The nanobody in this run covered a mostly helical surface of a winged helix-turn-helix DNA-binding domain protein from unclassified Caudoviricetes. Two tryptophans sat there among threonines and glutamines, with basic residues around the rim.

Target sequence: MTKGDIIISFFIEHEGIEVEMSEVVSGTGLQPQQIATTIWWLNSTGKINGLVRLRKGVYCFKPKFDIKKHRSHAEIAYEALNEHGKLNPEQLAEIIDVPVSYVYQVIKLVKQKYPVKIKRQVTYEIDV

Starting nanobody: QVQLVESGGGLVQAGGSLRLSCAASGRISSDSIMGWFRQAPGKEREFVAAILLSDGSTYYADSVKGRFTISRDNAKNTVYLQMNSLKPEDTAVYYCAALRADDDSDFGIEAVDYWGQGTQVTVSS

This is the structural model for those sequences.
């Protein structure tokens, strides 16, 4: 894998999460200068869009479709689960403003940083 | 303060080669990136190639990969761009660029700390 591929994969997996340079080092195995140069190159060539430096040594990747929000879908999802206790996929999709089909991917990212319990439920109703 | 001086531009036939040089005056730290951007008439300045001075890692735009090679001379504070298999679409003013590779730099073209004056490369068909 190239340094570009490693960096892209790391930030996709951390979409919407603020990460420090030390966390990028730990998650990629690259040195800070390599990380900074690779990010600069990815931006210069347009190979990544929506990666921002929030402040010295702090980065966040937000895809282009929600540039006004600075919080990740995973952060919003975590806050919503923390506030409401329990949410079904449809409720969570509305809160974080993504298609329901994308909710599973968001939960995978939340689980990388926070404990999430998944409960599967079966419901029945009369078909009228 | 750093000044960048390009040389090696000129007129060349398609399929030909040129070698650009960029000499840095003043102190250049080992955590610097040096590289090349180009700007064709009516187009935005675009990335061509770069080298991280600390480890020699090289980076290329897809449009030049395999045809262009960036290198450095440790003793002369100079980077080179060997341009082979030149095409008319490579015609542009080529600018040397330098910046720091650290966690306090912005991204992309806006992060460039120093620009050269530019050297014209013209590839005729």
């Amino acid at each position: 894998m190239t340094k570009g591929d490693i960096i892209i994969s790391f930030f996709i997996e951390h979409e919407g999460i603020e990460v420090e340079m030390s966390e990028v080092v730990s998650g990629t195995g690259l040195q800070p200068q390599q990380i900074a140069t690779t990010i600069w190159w990815l931006n210069s060539t347009g190979k990544i869009n929506g990666l921002v430096r929030l402040r010295k040594g702090v980065y966040c990747f937000k895809p282009k479709f929600d540039i006004k929000k600075h919080r990740s879908h995973a952060e919003i999802a975590y806050e919503a689960l923390n506030e409401h206790g329990k949410l079904n996929p449809e409720q969570l999709a509305e809160i974080i403003d993504v298609p329901v089909s994308y909710v599973y991917q968001v939960i995978k990212l939340v689980k990388q940083k926070y404990p999430v319990k998944i409960k599967r439920q079966v419901t029945y109703e009369i078909d009228v | 303060q750093v000044q960048l001086v390009e040389s090696g531009g000129g007129l060349v036939q398609a399929g030909g080669s040129l070698r650009l040089s960029c000499a840095a005056s003043g102190r250049i730290s080992s955590d610097s990136i040096m590289g090349w951007f180009r700007q064709a008439p009516g187009k935005e300045r675009e990335f061509v190639a770069a080298i991280l001075l600390s480890d020699g890692s090289t980076y290329y735009a897809d449009s030049v990969k395999g045809r262009f090679t960036i290198s450095r001379d440790n003793a002369k504070n100079t980077v080179y761009l060997q341009m082979n298999s030149l095409k008319p679409e490579d015609t542009a003013v080529y600018y040397c660029a330098a910046l720091r590779a650290d966690d306090d730099s912005d991204f992309g073209i806006e992060a460039v700390d120093y620009w050269g004056q530019g050297t014209q490369v013209t590839v005729s068909s």

Numbering is sequential along each chain and follows no antibody scheme. Initially, the binder's framework lay against target Trp40 and Trp41, CDR2 covered target Gln33, Gln34, Thr37 and Thr38, and CDR3 reached a strand carrying target Arg53. All structures and effects on binding were computed rather than measured, each verdict reflecting how a structure predictor rated the interface. Each variant was built on and compared with the template, the best design up to that point.

## Variant 1

L52Y/S105D came out far behind the starting design in the prediction. In CDR2, Leu52 had rested against target Gln33, Gln34 and Thr37, while CDR3 Ser105 made a backbone hydrogen bond to target Arg53. The variant could not be placed reliably. Tyrosine may have crowded the helix, but the two mutations were not separated.

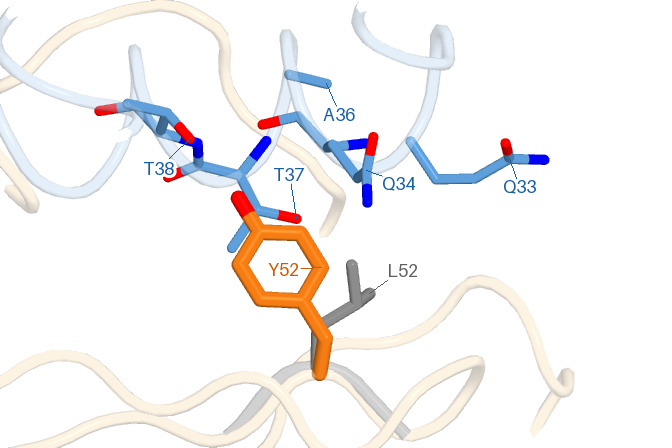
L52Y overlaid on the template's pose near target Gln33, Gln34 and Thr37, with the old side chain gray, the new one orange and target residues blue. Only one of the repeated predictions is pictured each time, with dashes for its possible hydrogen bonds; the discussion ignores those that don't recur across predictions.

## Variant 2

F107N was predicted to be strongly deleterious. The CDR3 phenylalanine had contacted target Ile39, Asn43, Leu51, Val52, Arg53 and Tyr59, and asparagine gave no dependable pose. In this template, the loop probably relied on that partly hydrophobic packing.

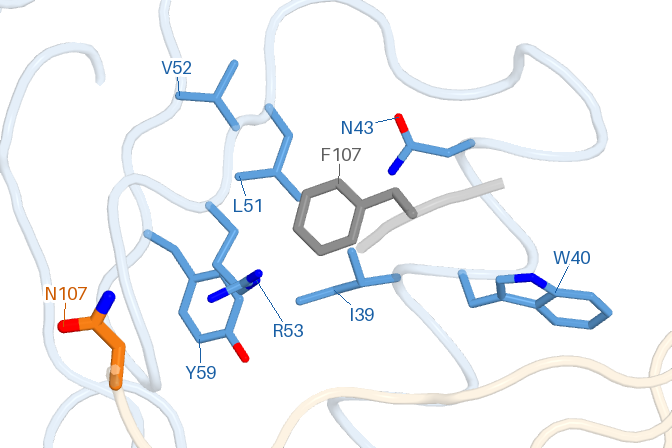
F107N on the template's pose, near target Ile39, Leu51, Val52 and Arg53.

## Variant 3

With L52T, predicted binding was reduced. The shorter threonine only grazed target Thr37, and hydrogen bonds from binder Asp55 to target Gln34 and binder Tyr59 to target Thr38 disappeared. New contacts with target Gln33 and Ala36 did not compensate, suggesting that leucine helped seat its CDR2 neighbors.

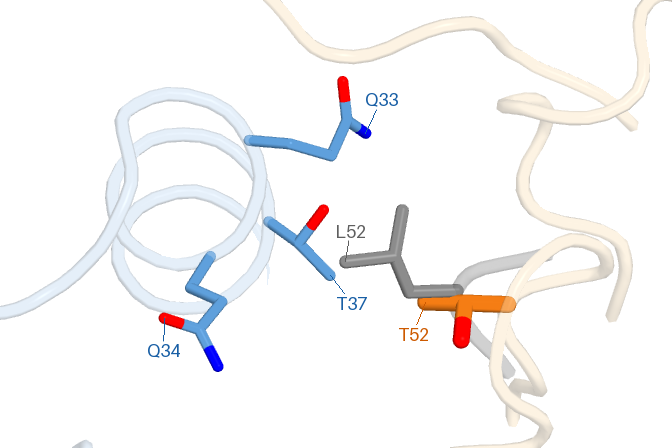
L52T beside target Gln33, Gln34 and Thr37.

## Variant 4

The CDR3 pair D103Y/S105T was inferior by the score. Binder Asp103 had lain against target Lys56 and Gly57, pairing backbones with the latter. Tyrosine instead reached target Met21 and Pro32 and made a backbone hydrogen bond to target Arg53, which binder Thr105 scarcely met. These contacts did not reveal which mutation was costly.

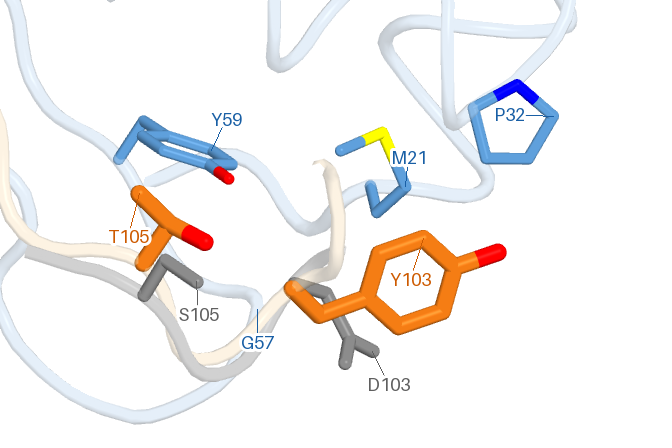
D103Y/S105T near target Met21, Pro32 and Gly57, with the old binder laid onto the new pose.

## Variant 5

S54D/Y59S/G108L was predicted to diminish binding sharply, and no trustworthy pose emerged. Binder Ser54 had only brushed target Gln33, but binder Tyr59 had covered target Thr37, Thr38 and Trp41, and CDR3 Gly108 had made a backbone hydrogen bond to target Trp40. Losing the ring or enlarging the glycine could each have contributed.

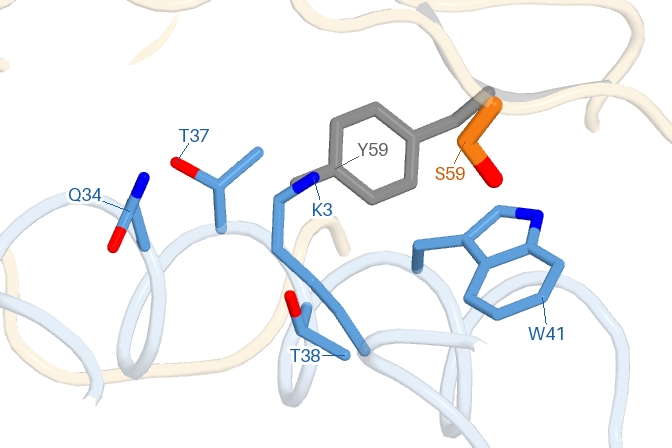
Y59S on the template's pose, facing target Thr37, Thr38 and Trp41.

## Variant 6

I33L/Y59L/D104N fell far behind in the prediction. CDR1 Ile33 had touched target Thr37 and Trp40, and CDR3 Asp104 had formed a salt bridge with target Arg53. Leucine at binder position 59 also lacked the hydroxyl for bonding to target Thr38. Without a reliable pose, the cause remained open.

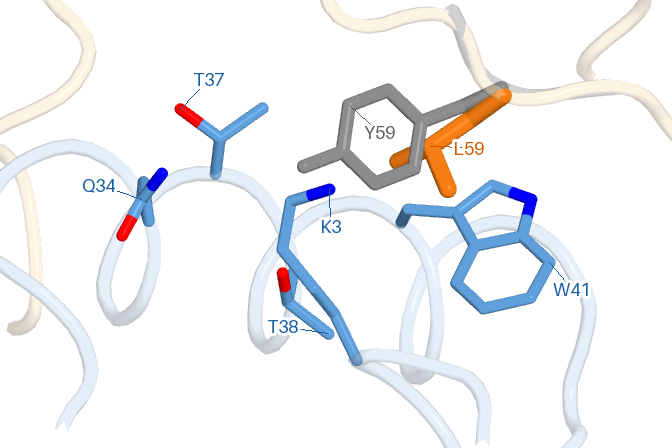
Y59L on the template's pose, facing target Thr37, Thr38 and Trp41.

## Variant 7

Predicted binding was greatly reduced by G108L/A111Y. Both CDR3 positions had bordered target Trp40, Gly108 through its backbone hydrogen bond and Ala111 only glancingly. The complex became uncertain, perhaps because the larger side chains lacked room or the loop needed glycine's flexibility. The starting design remained the template.

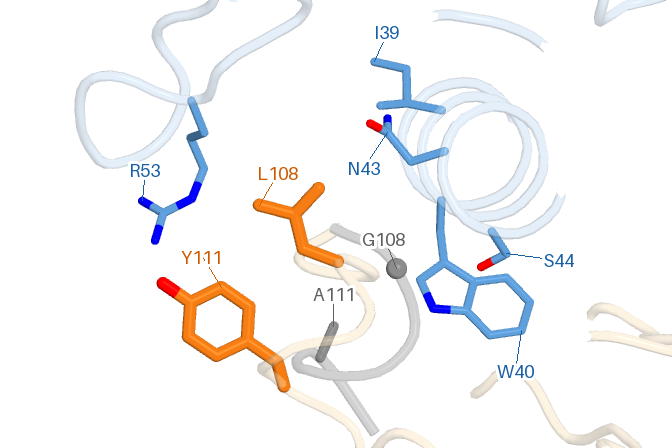
G108L/A111Y on the template's pose, near target Trp40, Asn43 and Ser44.

## Variant 8

D104I/S105A came out ahead in the prediction and became the template. Both CDR3 residues gave up their bonds to target Arg53, and binder Ile104 settled against target Ala36 and Trp40. Binder Asp103 took over the salt bridge, leaving target Gly57, while binder Gly108 gained a backbone hydrogen bond to target Ser44. The pair plausibly helped by adding hydrophobic cover while the arginine kept an acidic partner.

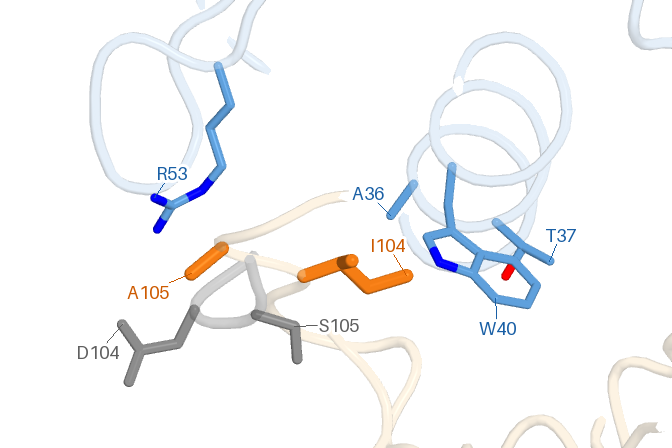
D104I/S105A near target Ala36, Trp40 and Arg53, with the old binder laid onto the new pose.

## Variant 9

Against the new template, L99Q/D103E was far inferior by the score. CDR3 Leu99 had leaned on target Trp40, and binder Asp103 had paired with target Arg53 and touched Lys56. No convincing pose remained. A polar amide beside the indole, or a longer acid straining the salt bridge, might account for this.

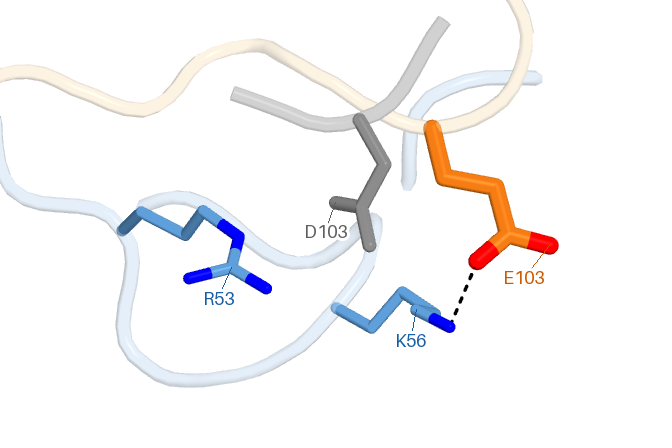
D103E beside target Arg53 and Lys56.

## Variant 10

A101R was predicted to diminish binding severely. This small CDR3 residue had sat against target Gln33, and with arginine the binder could not be positioned with confidence. There was probably too little space for a long, charged side chain.

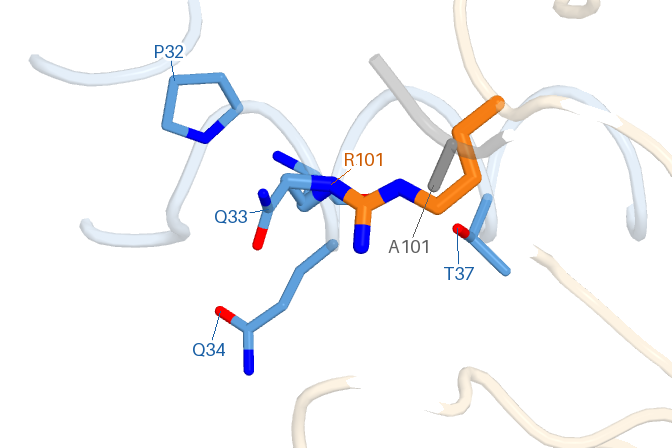
A101R near target Pro32, Gln33 and Gln34.

## Variant 11

For L99I/D103G, predicted binding was much reduced, and the pose was unreliable. Isoleucine moved the side-chain branch beside target Trp40, while glycine removed the charge facing target Arg53. Because these binder positions again changed together, either could have been responsible.

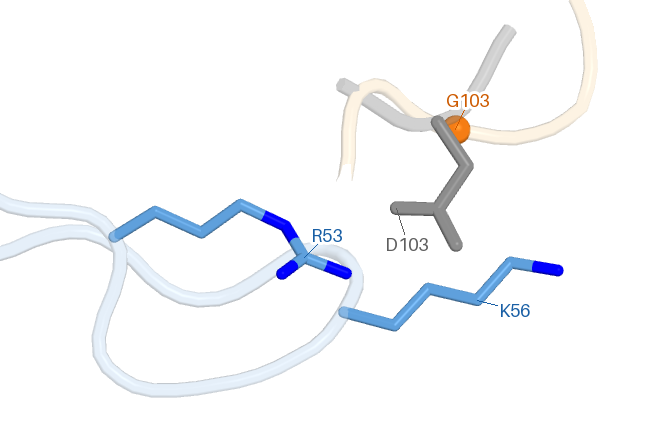
D103G beside target Arg53 and Lys56.

## Variant 12

A105R was predicted to be beneficial and was carried forward. Binder Ala105 had hardly reached target Arg53, whereas arginine extended to target Pro99. Its long aliphatic stem may have supplied useful packing, although binder Asp31 lost its contact with target Gln33.

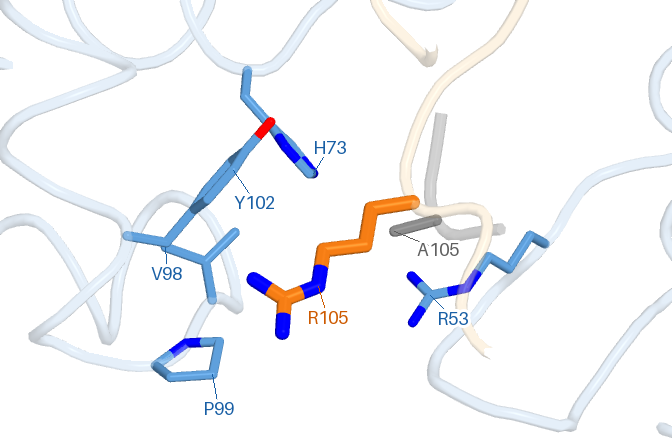
A105R with target Arg53, Pro99 and Tyr102.

## Variant 13

S32Y/I33V/F107S was superior by the score, so all three mutations entered the template. In CDR1, position 32 made no consistent target contact before or after, and Val33 kept the packing against target Thr37 and Trp40. Binder Phe107 had by now shifted to target Asn43, Val52, Ile67 and His70, and serine retained only Asn43. The contacts do not explain the gain. Given the contrast with F107N, the remodelled CDR3 may have become less dependent on the ring.

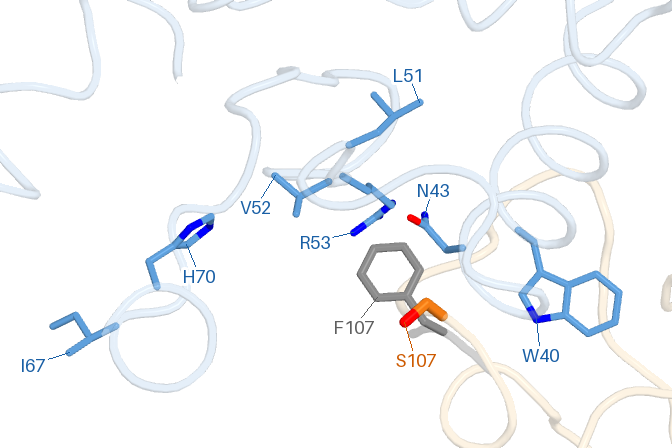
F107S near target Asn43, Val52, Ile67 and His70.

## Variant 14

L52Y, this time alone, was predicted to be highly deleterious. The leucine's fit against target Gln33, Gln34 and Thr37 gave way to an uncertain pose. Together with L52T, this suggested a site suited to a medium-sized aliphatic side chain.

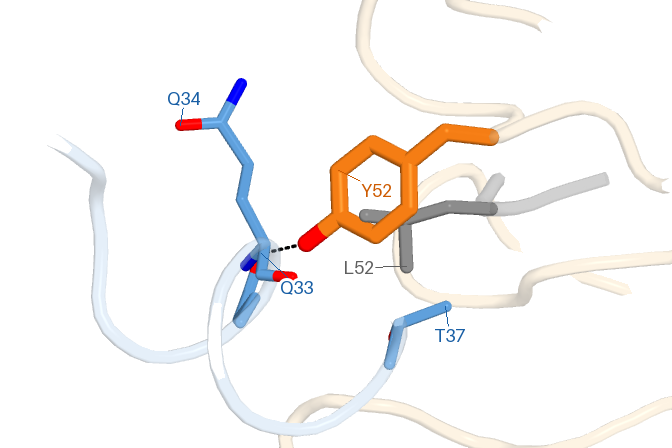
L52Y beside target Gln33, Gln34 and Thr37.

## Variant 15

A50W came out far behind in the prediction. Like alanine, the CDR2 tryptophan touched target Trp40, but the binder shifted. Its Val33 and Phe37 left target Trp40, and its Phe47 left target Thr45, as though the added bulk had wedged the surfaces apart.

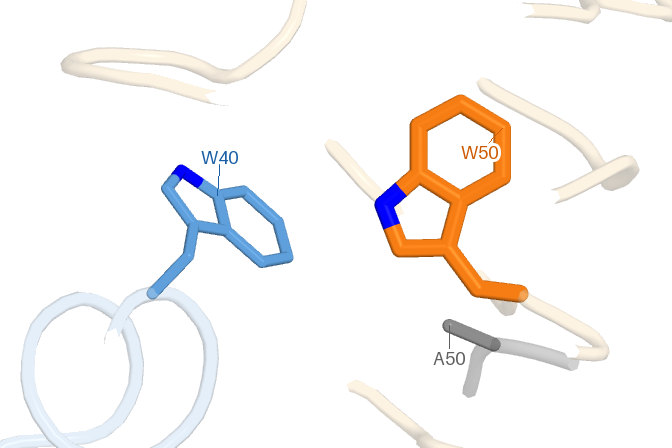
A50W beside target Trp40.

## Variant 16

D31I/S54K/G108D greatly reduced predicted binding and left no credible pose. Binder Asp31 had skimmed target Gln33, binder Ser54 had hydrogen-bonded to it, and binder Gly108 had made backbone hydrogen bonds to target Trp40 and Ser44. Every variant replacing this glycine fared poorly, although none changed it alone.

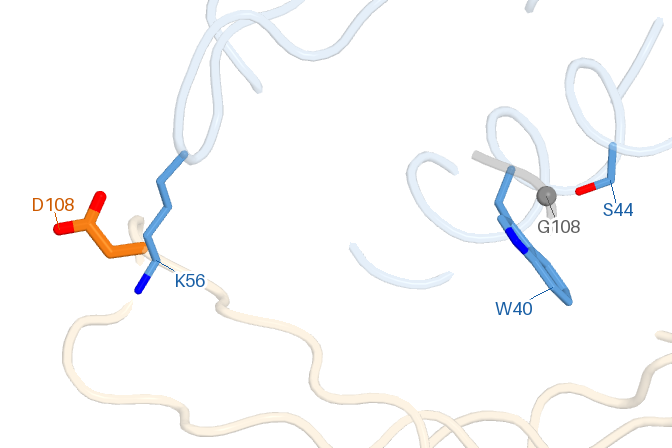
G108D on the template's pose, near target Trp40, Ser44 and Lys56.

## What the predictions favor

The best design was variant 13, carrying S32Y/I33V/D104I/A105R/F107S in succession to the earlier S105A, so that arginine replaced the original serine at position 105. It came out far ahead of the start in the prediction, with a confidently modelled interface in which binder Arg105 lay against target Arg53 rather than Pro99.

Final sequence: QVQLVESGGGLVQAGGSLRLSCAASGRISSDYVMGWFRQAPGKEREFVAAILLSDGSTYYADSVKGRFTISRDNAKNTVYLQMNSLKPEDTAVYYCAALRADDIRDSGIEAVDYWGQGTQVTVSS

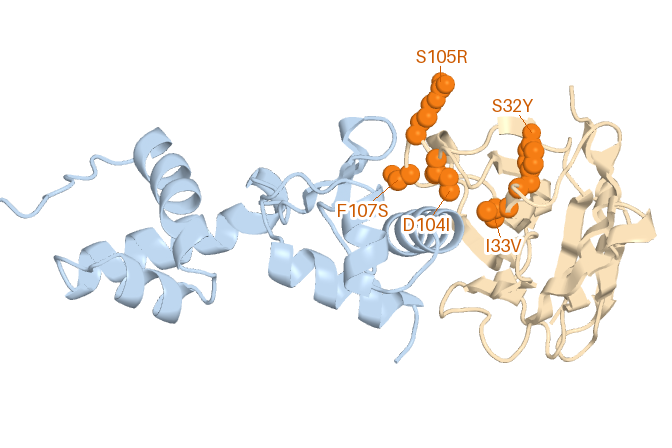
The final complex, with the target pale blue, the binder pale orange and side chains that differ from the start as orange spheres.

The predictions favor a close-fitting hydrophobic collar around target Trp40, built from binder Val33, Phe37, Phe47, Ala50, Leu99 and Ile104, with Gly108 supplying backbone hydrogen bonds. Along the same helix, they favor leucine at binder position 52 and a small residue at 101. Binder Tyr59, against target Thr38 and Trp41, also seems worth keeping, though it was never changed alone.

At the rim, the favored design pairs binder Asp103 with target Arg53 and binder Asp62, which went untested, with target Lys47. Arginine is preferred to alanine at binder position 105, while the need for a ring at 107 appears to depend on the surrounding sequence. The predictions argue against bulk at binder positions 50 and 101, against tyrosine or threonine at 52 and, less certainly, against replacing Leu99, Asp103 or Gly108.